# Tuning a minibinder against a YceI-like protein

The target is a lipid/polyisoprenoid-binding YceI-like domain-containing protein from Bacteroidota.

Target sequence: MKNKLILLTAMILIASAVIAQKKYSLDEANSKLTIEGTSSVHDWSMNSTIFSGTVLFETEENIPTSILDIKFSSKADKILSDNSIMDSKTHKALKAETHPDITFIFKSVKSYKKLKDAFSGEITGILSIAGKSKNITLSFSGKVHPSGAVNVKGVVPLKMTDFGVNPPTAMLGALKTGDDIKINYDFQFINQ

Starting binder sequence: SKREVFEEELKNYDLSEDEIKLARKEFKDMLENLPIADGMTKEEVREATKKLVAKIKELEKENQ

Predicted starting complex, target first:
Amino acid sequence: MKNKLILLTAMILIASAVIAQKKYSLDEANSKLTIEGTSSVHDWSMNSTIFSGTVLFETEENIPTSILDIKFSSKADKILSDNSIMDSKTHKALKAETHPDITFIFKSVKSYKKLKDAFSGEITGILSIAGKSKNITLSFSGKVHPSGAVNVKGVVPLKMTDFGVNPPTAMLGALKTGDDIKINYDFQFINQ
Amino acid sequence: SKREVFEEELKNYDLSEDEIKLARKEFKDMLENLPIADGMTKEEVREATKKLVAKIKELEKENQ
């Protein structure tokens, strides 16, 4: 009688351990954050070189089944190109001296689906750039590595003007910077 | 340099002294204020100069 009850209790405790909340940290060295834009002369790109973040996942058997929280930050004056003069003009346009951090704060999951070690969906949150905050929806896709690391990637389309950043022009409008930009992120997260 | 390319291209047009002065002001303002300017090729500078001259000539027609 007692031995069978102890075995049943132990089996119940083991079964209850399959669902967990796990905090993952962004591994910047194995991650990439690229800003792409257009103009009347050529497309351009820049990279964020200092960024950090955390994701709190709900997991089943070490596979993410939902997102519970996200925090993300990028240094505005560490968004760089291969040209330091372009960098300086960009940092001024972003108001990096008074608003040094570009942030994303999670609000909710809009959709989430999982297939084996892969997952995808949409989330909502607050993106803050140059002192302006906007609610955005972004799409993501992710995959669990055999190592246990989680890769997450996506593209965030934005307009500079939505954040009070005016696309610059020159030469009586012969040269125009496009208002539309794309934020390409390819992040690796590691369990803390 | 980009300025040399601009000045060479500008010579291909029949421009008044006032038109040349405006073109040079606009080119200087571009170099100072437009982030993408530093990545422009020589051919892109020539094409932008051609477009600038066209816009200057259009402004003269509007002012007549």
């Amino acid at each position: 009688m007692k031995n069978k009850l102890i075995l049943l209790t132990a089996m119940i405790l083991i079964a209850s351990a399959v669902i967990a909340q796990k905090k993952y940290s962004l591994d910047e060295a194995n991650s990439k954050l690229t800003i792409e834009g257009t103009s009347s002369v050529h497309d351009w790109s820049m990279n964020s070189t200092i960024f950090s973040g955390t994701v709190l996942f709900e997991t089943e058997e070490n596979i993410p089944t939902s997102i519970l929280d996200i925090k993300f930050s990028s240094k505005a004056d560490k968004i760089l190109s291969d040209n330091s003069i372009m960098d300086s003009k960009t940092h001024k346009a972003l108001k990096a001296e008074t608003h040094p951090d570009i942030t994303f704060i999670f609000k909710s999951v809009k959709s989430y689906k999982k297939l084996k070690d892969a997952f995808s969906g949409e989330i909502t949150g607050i993106l803050s750039i140059a002192g302006k905050s906007k609610n955005i929806t972004l799409s993501f896709s992710g995959k669990v590595h055999p190592s246990g690391a989680v890769n997450v990637k996506g593209v965030v389309p934005l307009k500079m003007t939505d954040f009070g950043v005016n696309p610059p022009t020159a030469m009586l409008g012969a040269l125009k910077t496009g208002d539309d930009i794309k934020i390409n992120y390819d992040f690796q997260f590691i369990n803390q | 340099s980009k300025r040399e390319v601009f000045e060479e291209e500008l010579k291909n047009y029949d421009l008044s002294e006032d038109e040349i002065k405006l073109a040079r002001k606009e080119f200087k303002d571009m170099l100072e204020n437009l982030p993408i300017a530093d990545g422009m090729t020589k051919e892109e500078v020539r094409e932008a100069t051609k477009k600038l001259v066209a816009k200057i000539k259009e402004l003269e027609k509007e002012n007549q």

All structures here are computer models of the binder with its target, and the binding outcomes are predictions drawn from them, not measurements.

## Round 1: Leu22→Ala/Glu32→Gln/Ala48→Met

This variant underperformed the starting design in silico and was dropped. Ala48, in the binder's third helix, had rested against target Met171 and Leu175, whereas the longer methionine kept only Met171, suggesting a site with little spare room. Positions 22 and 32 had only grazed the target. Binder residues 31 and 34 also lost their backbone hydrogen bonds to target Lys89.

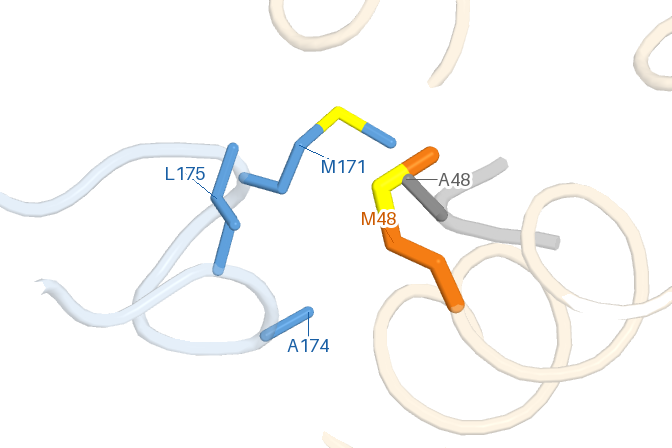
Ala48→Met is shown with the old side chain in gray, the new one in orange, and target Met171, Ala174 and Leu175 in blue. Here and below, any dashes link polar atoms that lie close in one sampled model; the description keeps to bonds found in a majority of the models.

## Round 2: Leu31→Asn/Glu44→Arg/Lys55→Glu

The combination ranked far lower, leaving the starting design as the current lead. No reliable complex emerged, so the new contacts are unknown. Two substitutions reversed charges on the third helix, where Glu44 had lain against target Val41 and His42, and Lys55 against target Leu172. The other put a polar side chain at position 31, whose backbone had bonded to target Lys89.

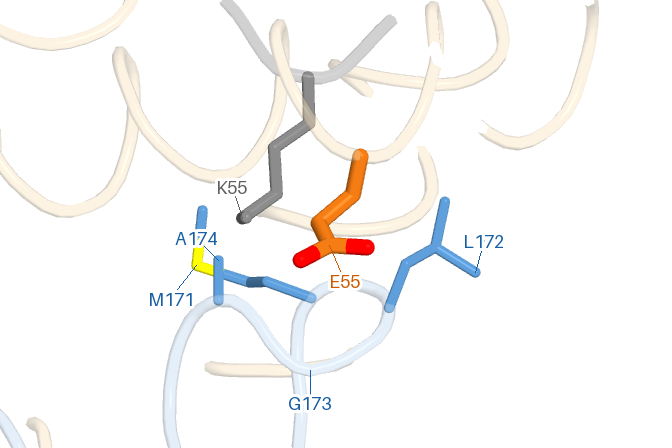
Lys55→Glu is shown with target Met171, Leu172, Gly173 and Ala174.

## Round 3: Met30→Val/Asp38→Leu/Met40→Arg

These substitutions were expected to hurt binding badly and were not kept. The model could not place the binder with confidence. In the current lead, Met30 covered target Ala170, Met171 and Leu175, loop residue Met40 touched target Val41 and Leu175, and Asp38 formed a salt bridge with target Lys89. Shortening one methionine, putting a charge in place of the other, or removing the acid could each have contributed.

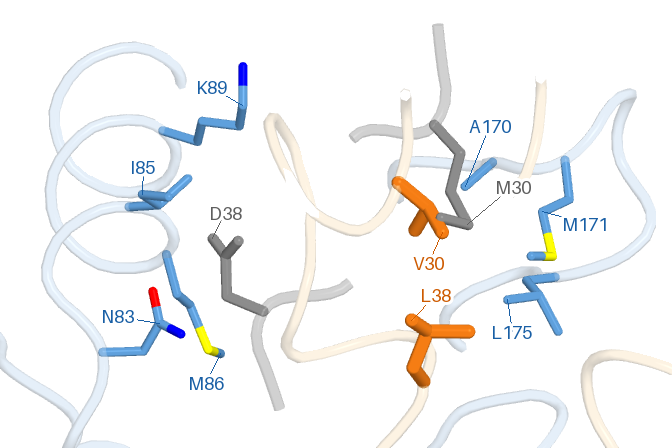
Met30→Val and Asp38→Leu are shown with target residues including Asn83, Ile85, Lys89, Met171 and Leu175.

## Round 4: Leu31→Tyr/Met40→Val/Leu52→Val

The current lead outperformed this variant in silico. Both valines apparently fell short of the hydrophobic surface their predecessors had reached. Val40 lost target Leu175 and only brushed Val41 and His42, while Val52, in the third helix, held target Met171 but lost Leu172. Tyr31 preserved the backbone bond to target Lys89, although binder Asp38 lost its salt bridge to that lysine.

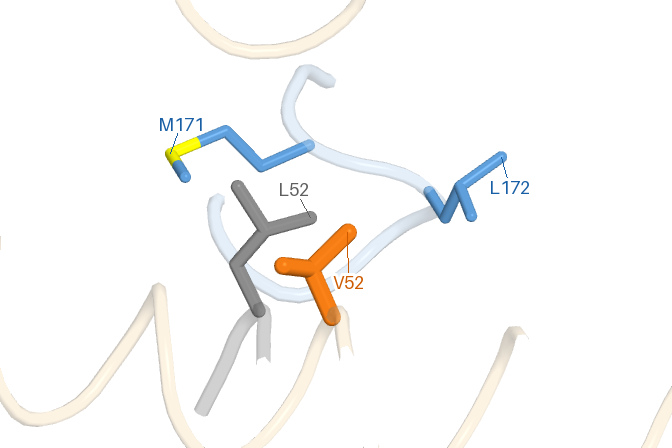
Leu52→Val is shown with target Met171 and Leu172.

## Round 5: Leu31→Tyr/Leu52→Trp/Leu59→Tyr

With three leucines turned aromatic, the design ranked far lower and was set aside. Its binding mode was too uncertain to interpret. Leu52 had fitted against target Met171 and Leu172, and Leu59 had just skimmed the latter. Bulky rings might have crowded this patch or disturbed the binder's own helix packing.

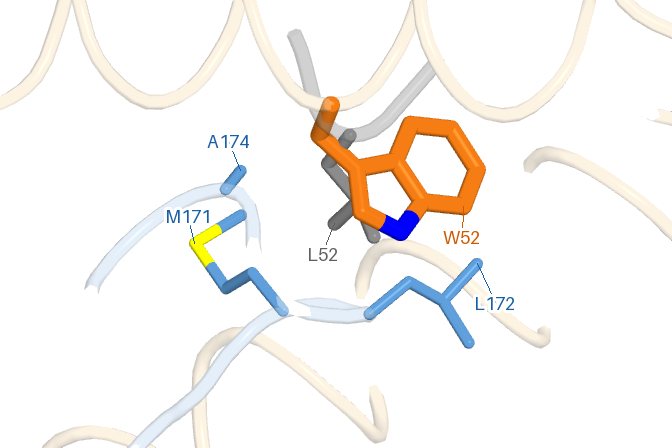
Leu52→Trp is shown with target Met171, Leu172 and Ala174.

## Round 6: Leu31→Phe/Pro35→Ala/Glu44→Asp

This set ranked lower, so the starting design stayed in place. Pro35, in the binder's loop, had leaned on target Lys89 and Pro168, but alanine touched Met86 instead. Removing the rigid proline ring may have loosened the loop. Phe31 made no lasting contact, and the shorter Asp44 reached target Val41 but no longer His42.

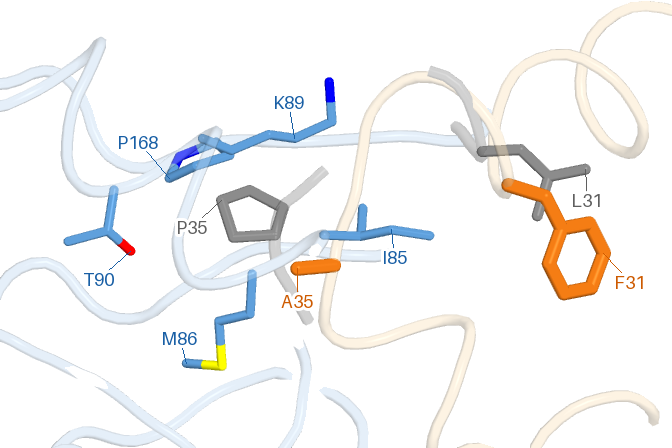
Pro35→Ala and Leu31→Phe are shown with target Ile85, Met86, Lys89, Thr90 and Pro168.

## Round 7: Glu26→Pro/Leu34→Ala/Lys55→Arg

Together these were expected to hurt binding, and none was carried forward. Leu34 had spread across target Pro168, Thr169, Ala170 and Leu175, whereas alanine made only slight contact with Ala170. Pro26 still touched target Met171 and Leu172 but could not reproduce glutamate's hydrogen bond to the Leu172 backbone. Arg55 bonded to that backbone instead, apparently without offsetting the losses.

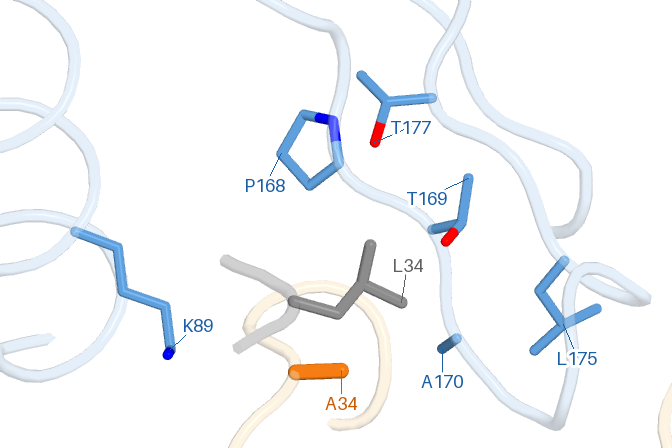
Leu34→Ala is shown with target Lys89, Pro168, Thr169, Ala170, Leu175 and Thr177.

## Round 8: Arg3→Glu/Leu34→Tyr/Gly39→Thr

The variant outperformed the starting design in silico and became the current lead. Tyr34 covered the same four target residues as leucine and added hydrogen bonds to target Thr177, including its backbone. A ring tipped with a hydroxyl plausibly suits a hydrophobic patch with a polar rim.

Thr39 hydrogen-bonded to target His42, which glycine had scarcely reached, and also touched Asn83. Binder Asp38 traded its salt bridge with target Lys89 for a hydrogen bond to Asn83. Position 3 remained out of contact.

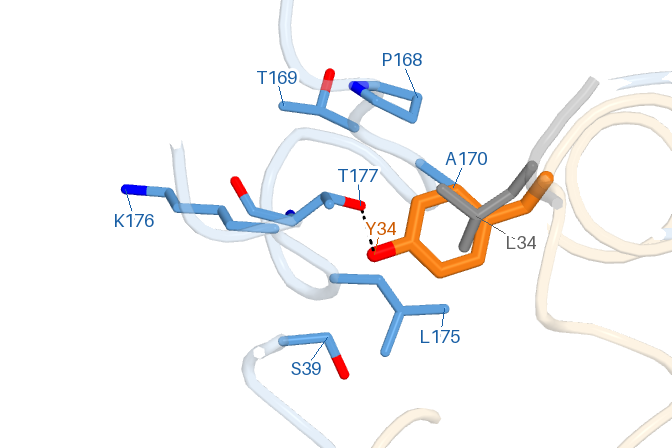
Leu34→Tyr is shown with target residues including Pro168, Thr169, Ala170, Leu175 and Thr177.

## Round 9: Leu31→Met/Thr41→Asn/Glu60→Ser

This trio ranked higher, and all three substitutions joined the current lead. Met31, in the second helix, restored the backbone hydrogen bond to target Lys89 that had lapsed in the previous round. Positions 41 and 60 had no stable target contacts before or after. Binder Tyr34 shifted one hydrogen bond from the backbone of target Thr177 to that of Lys176. None of the new side chains evidently gripped the target, so their effect may have been indirect.

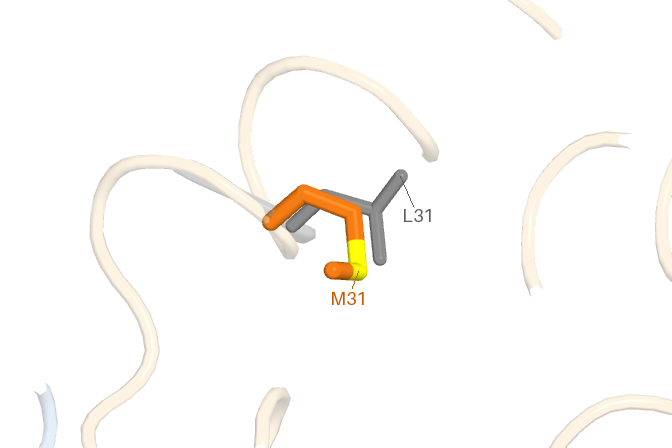
Leu31→Met is shown with no target residue near enough to be drawn.

## Round 10: Glu26→Gln/Ile36→Gly/Asp38→Phe

In silico, the resulting design underperformed by a wide margin and was discarded. Gln26 retained glutamate's contacts, including the bond to the target's Leu172 backbone, which points toward the loop substitutions. Ile36 had nestled against target Val41, Trp44 and Met86, and glycine gave up nearly all of that packing. Phe38 lay against target Asn83 and Ile85, but binder Tyr34 lost its hydrogen bond to target Thr177.

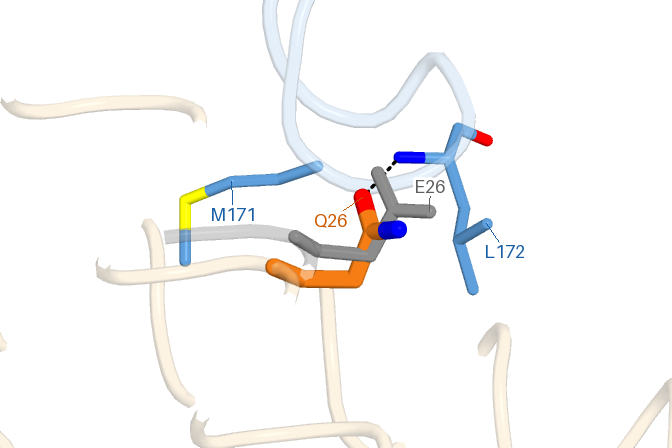
Glu26→Gln is shown with target Met171 and Leu172.

## Round 11: Glu26→Asp/Tyr34→Met/Glu44→Arg

A far lower rank followed, and the current lead was unchanged. The complex could not be modeled convincingly. Methionine lacks the hydroxyl available to Tyr34 for bonding to target Thr177, and Asp26 may have been too short to reach the target's Leu172 backbone. Glu44→Arg, beside target Val41 and His42, had also accompanied an unresolved complex in round 2, but was never tested alone.

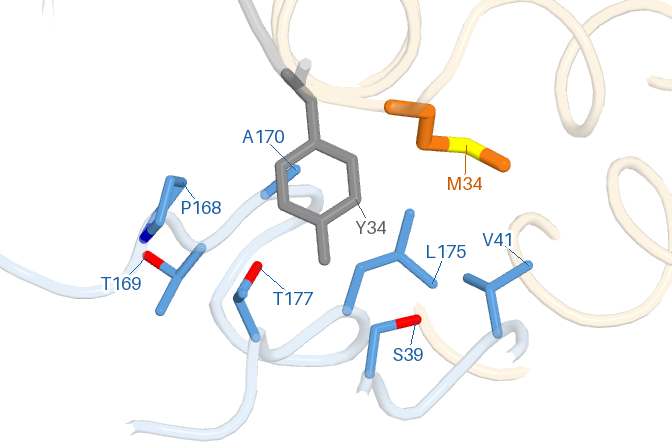
Tyr34→Met, laid onto the earlier design's pose, is shown with target residues including Pro168, Ala170, Leu175 and Thr177.

## Round 12: Ile36→Leu

This single substitution was expected to help binding and was carried forward. Leucine kept target Trp44 and Met86 while letting go of Val41. Since the two side chains are isomers, the benefit probably came from shape, with leucine's more distant branch fitting better against these bulky residues. Elsewhere, binder Ala48 regained target Met171 and binder Lys51 regained target Ala174, although Tyr34 lost its bonds to target Lys89 and Lys176.

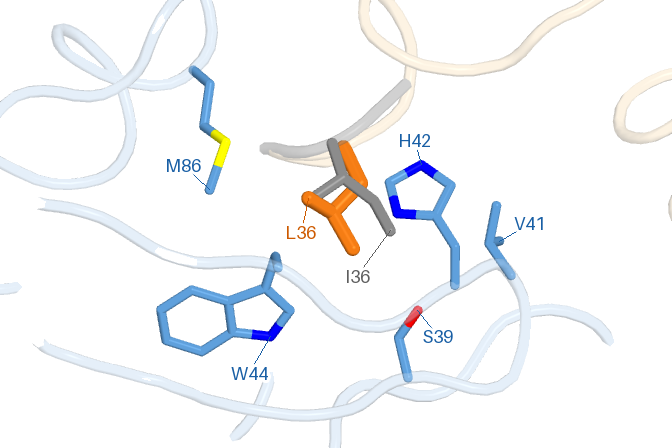
Ile36→Leu is shown with target Ser39, Val41, His42, Trp44 and Met86.

## Round 13: Met30→Leu/Asn33→Phe/Ala48→Tyr

The current lead outperformed this combination by far in silico. Leu30 kept target Ala170 and Met171 but lost Leu175, and position 33 still only skimmed target Lys89. Tyr48 reached target Ser40, Val41, Ala174 and Leu175 and bonded to the Ser40 backbone, yet gave up Met171. As in round 1, enlarging Ala48 may have disrupted a close fit, which new contacts did not make up for.

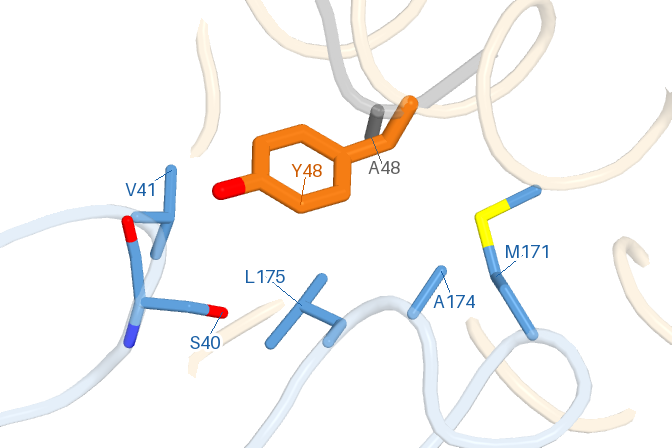
Ala48→Tyr is shown with target Ser40, Val41, Met171, Ala174 and Leu175.

## Round 14: Tyr34→Leu

Restoring the original leucine was expected to hurt binding, so tyrosine stayed. Leu34 still covered target Pro168, Ala170 and Leu175 and gained a backbone bond to Lys89, but it lost Thr169 and the hydrogen bond to Thr177. Nearby, binder Leu36 slipped off target Met86. Made alone, this substitution isolated tyrosine's predicted advantage, which likely came from its greater reach and its hydroxyl.

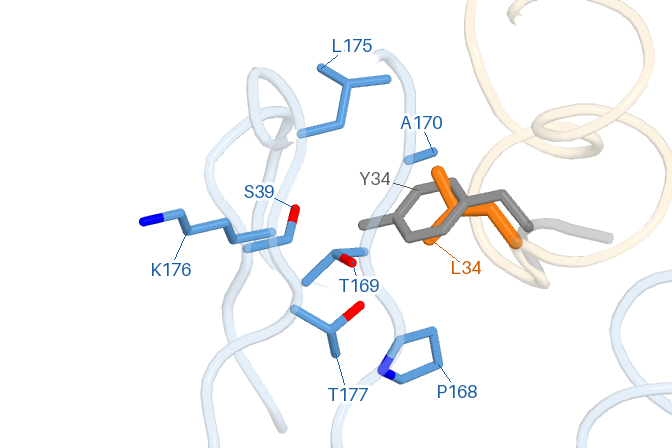
Tyr34→Leu is shown with target residues including Pro168, Thr169, Ala170, Leu175 and Thr177.

## Round 15: Val5→Thr/Asp18→Glu/Tyr34→Leu

This version ranked far below the current lead and was not retained. Leu34 again lost target Thr169 and Thr177, this time without gaining the backbone bond to Lys89. Positions 5 and 18, in the first and second helices, made no sustained contact in either form. The contacts do not fully explain why the drop was steeper than with Tyr34→Leu alone.

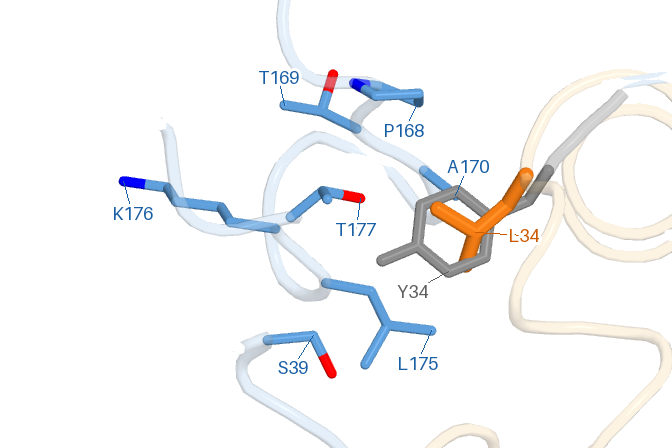
Tyr34→Leu is shown in this variant with target residues including Pro168, Ala170, Leu175 and Thr177.

## Round 16: Pro35→Leu/Leu36→Ser/Leu52→Phe

These substitutions underperformed heavily in silico and were rejected. Ser36 hydrogen-bonded to target Ser39 but abandoned Trp44 and Met86. Leu35 took over those two residues, giving up proline's contacts with target Lys89 and Pro168. The loop had apparently rearranged, as binder Tyr34 and Asp38 lost their hydrogen bonds to target Thr177 and Asn83, respectively. Phe52 touched target Met171 and Leu172, as leucine had.

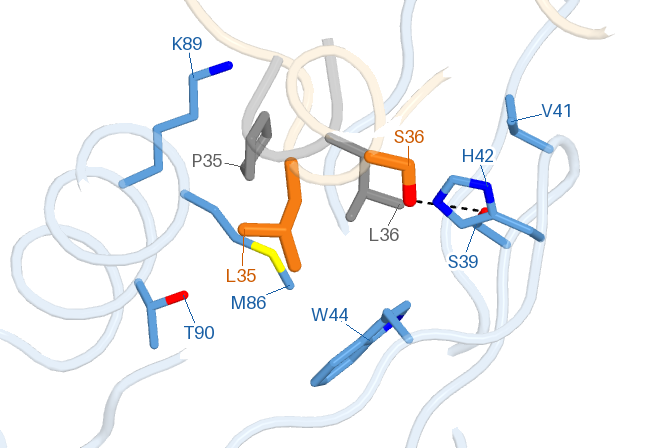
Pro35→Leu and Leu36→Ser are shown with target residues including Ser39, Trp44, Met86 and Lys89.

## The resulting design

The best design came from round 12 and carried Arg3→Glu/Leu31→Met/Leu34→Tyr/Ile36→Leu/Gly39→Thr/Thr41→Asn/Glu60→Ser. It ranked far higher than the starting design, with a confidently predicted interface.

Final binder sequence: SKEEVFEEELKNYDLSEDEIKLARKEFKDMMENYPLADTMNKEEVREATKKLVAKIKELSKENQ

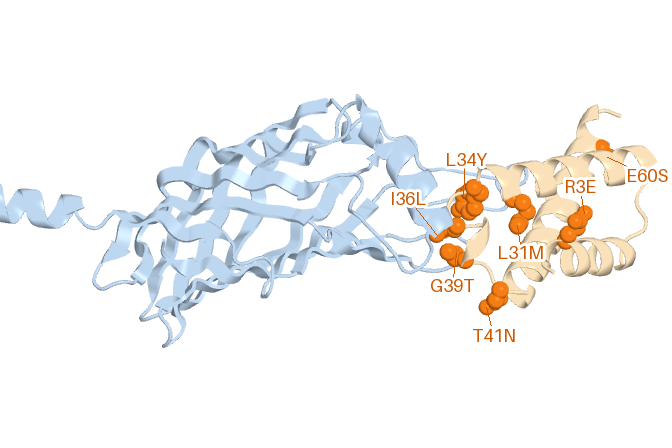
The whole final complex is shown with the target in pale blue, the binder in pale orange, and side chains that differ from the start as orange spheres.

## What this target wants from a binder

The predictions favor close hydrophobic packing on the target loop from Pro168 to Thr177, with hydrogen bonds at its edges. Binder Met30, Met40, a small Ala48 and a medium-sized Leu52 covered target Met171, Leu172 and Leu175 between them. Glu26 bonded to the Leu172 backbone, while Lys51 and Lys55 flanked the patch.

The best-supported preferences lie in the binder's loop, where single substitutions favored tyrosine over leucine at position 34, reaching target Thr177, and leucine over isoleucine at 36, against target Trp44 and Met86. Around them, the favored design had a rigid Pro35, polar Asp38 and Thr39 bonding to target Asn83 and His42, and Glu44 beside target Val41 and His42.

The models argue against shrinking positions 34, 36 or 40, replacing Met30 or Pro35, enlarging Ala48, resizing Leu52, making Asp38 hydrophobic, or reversing the charge at 44 or 55. Most of these were tested only in combination, so they are cautions rather than proven individual effects.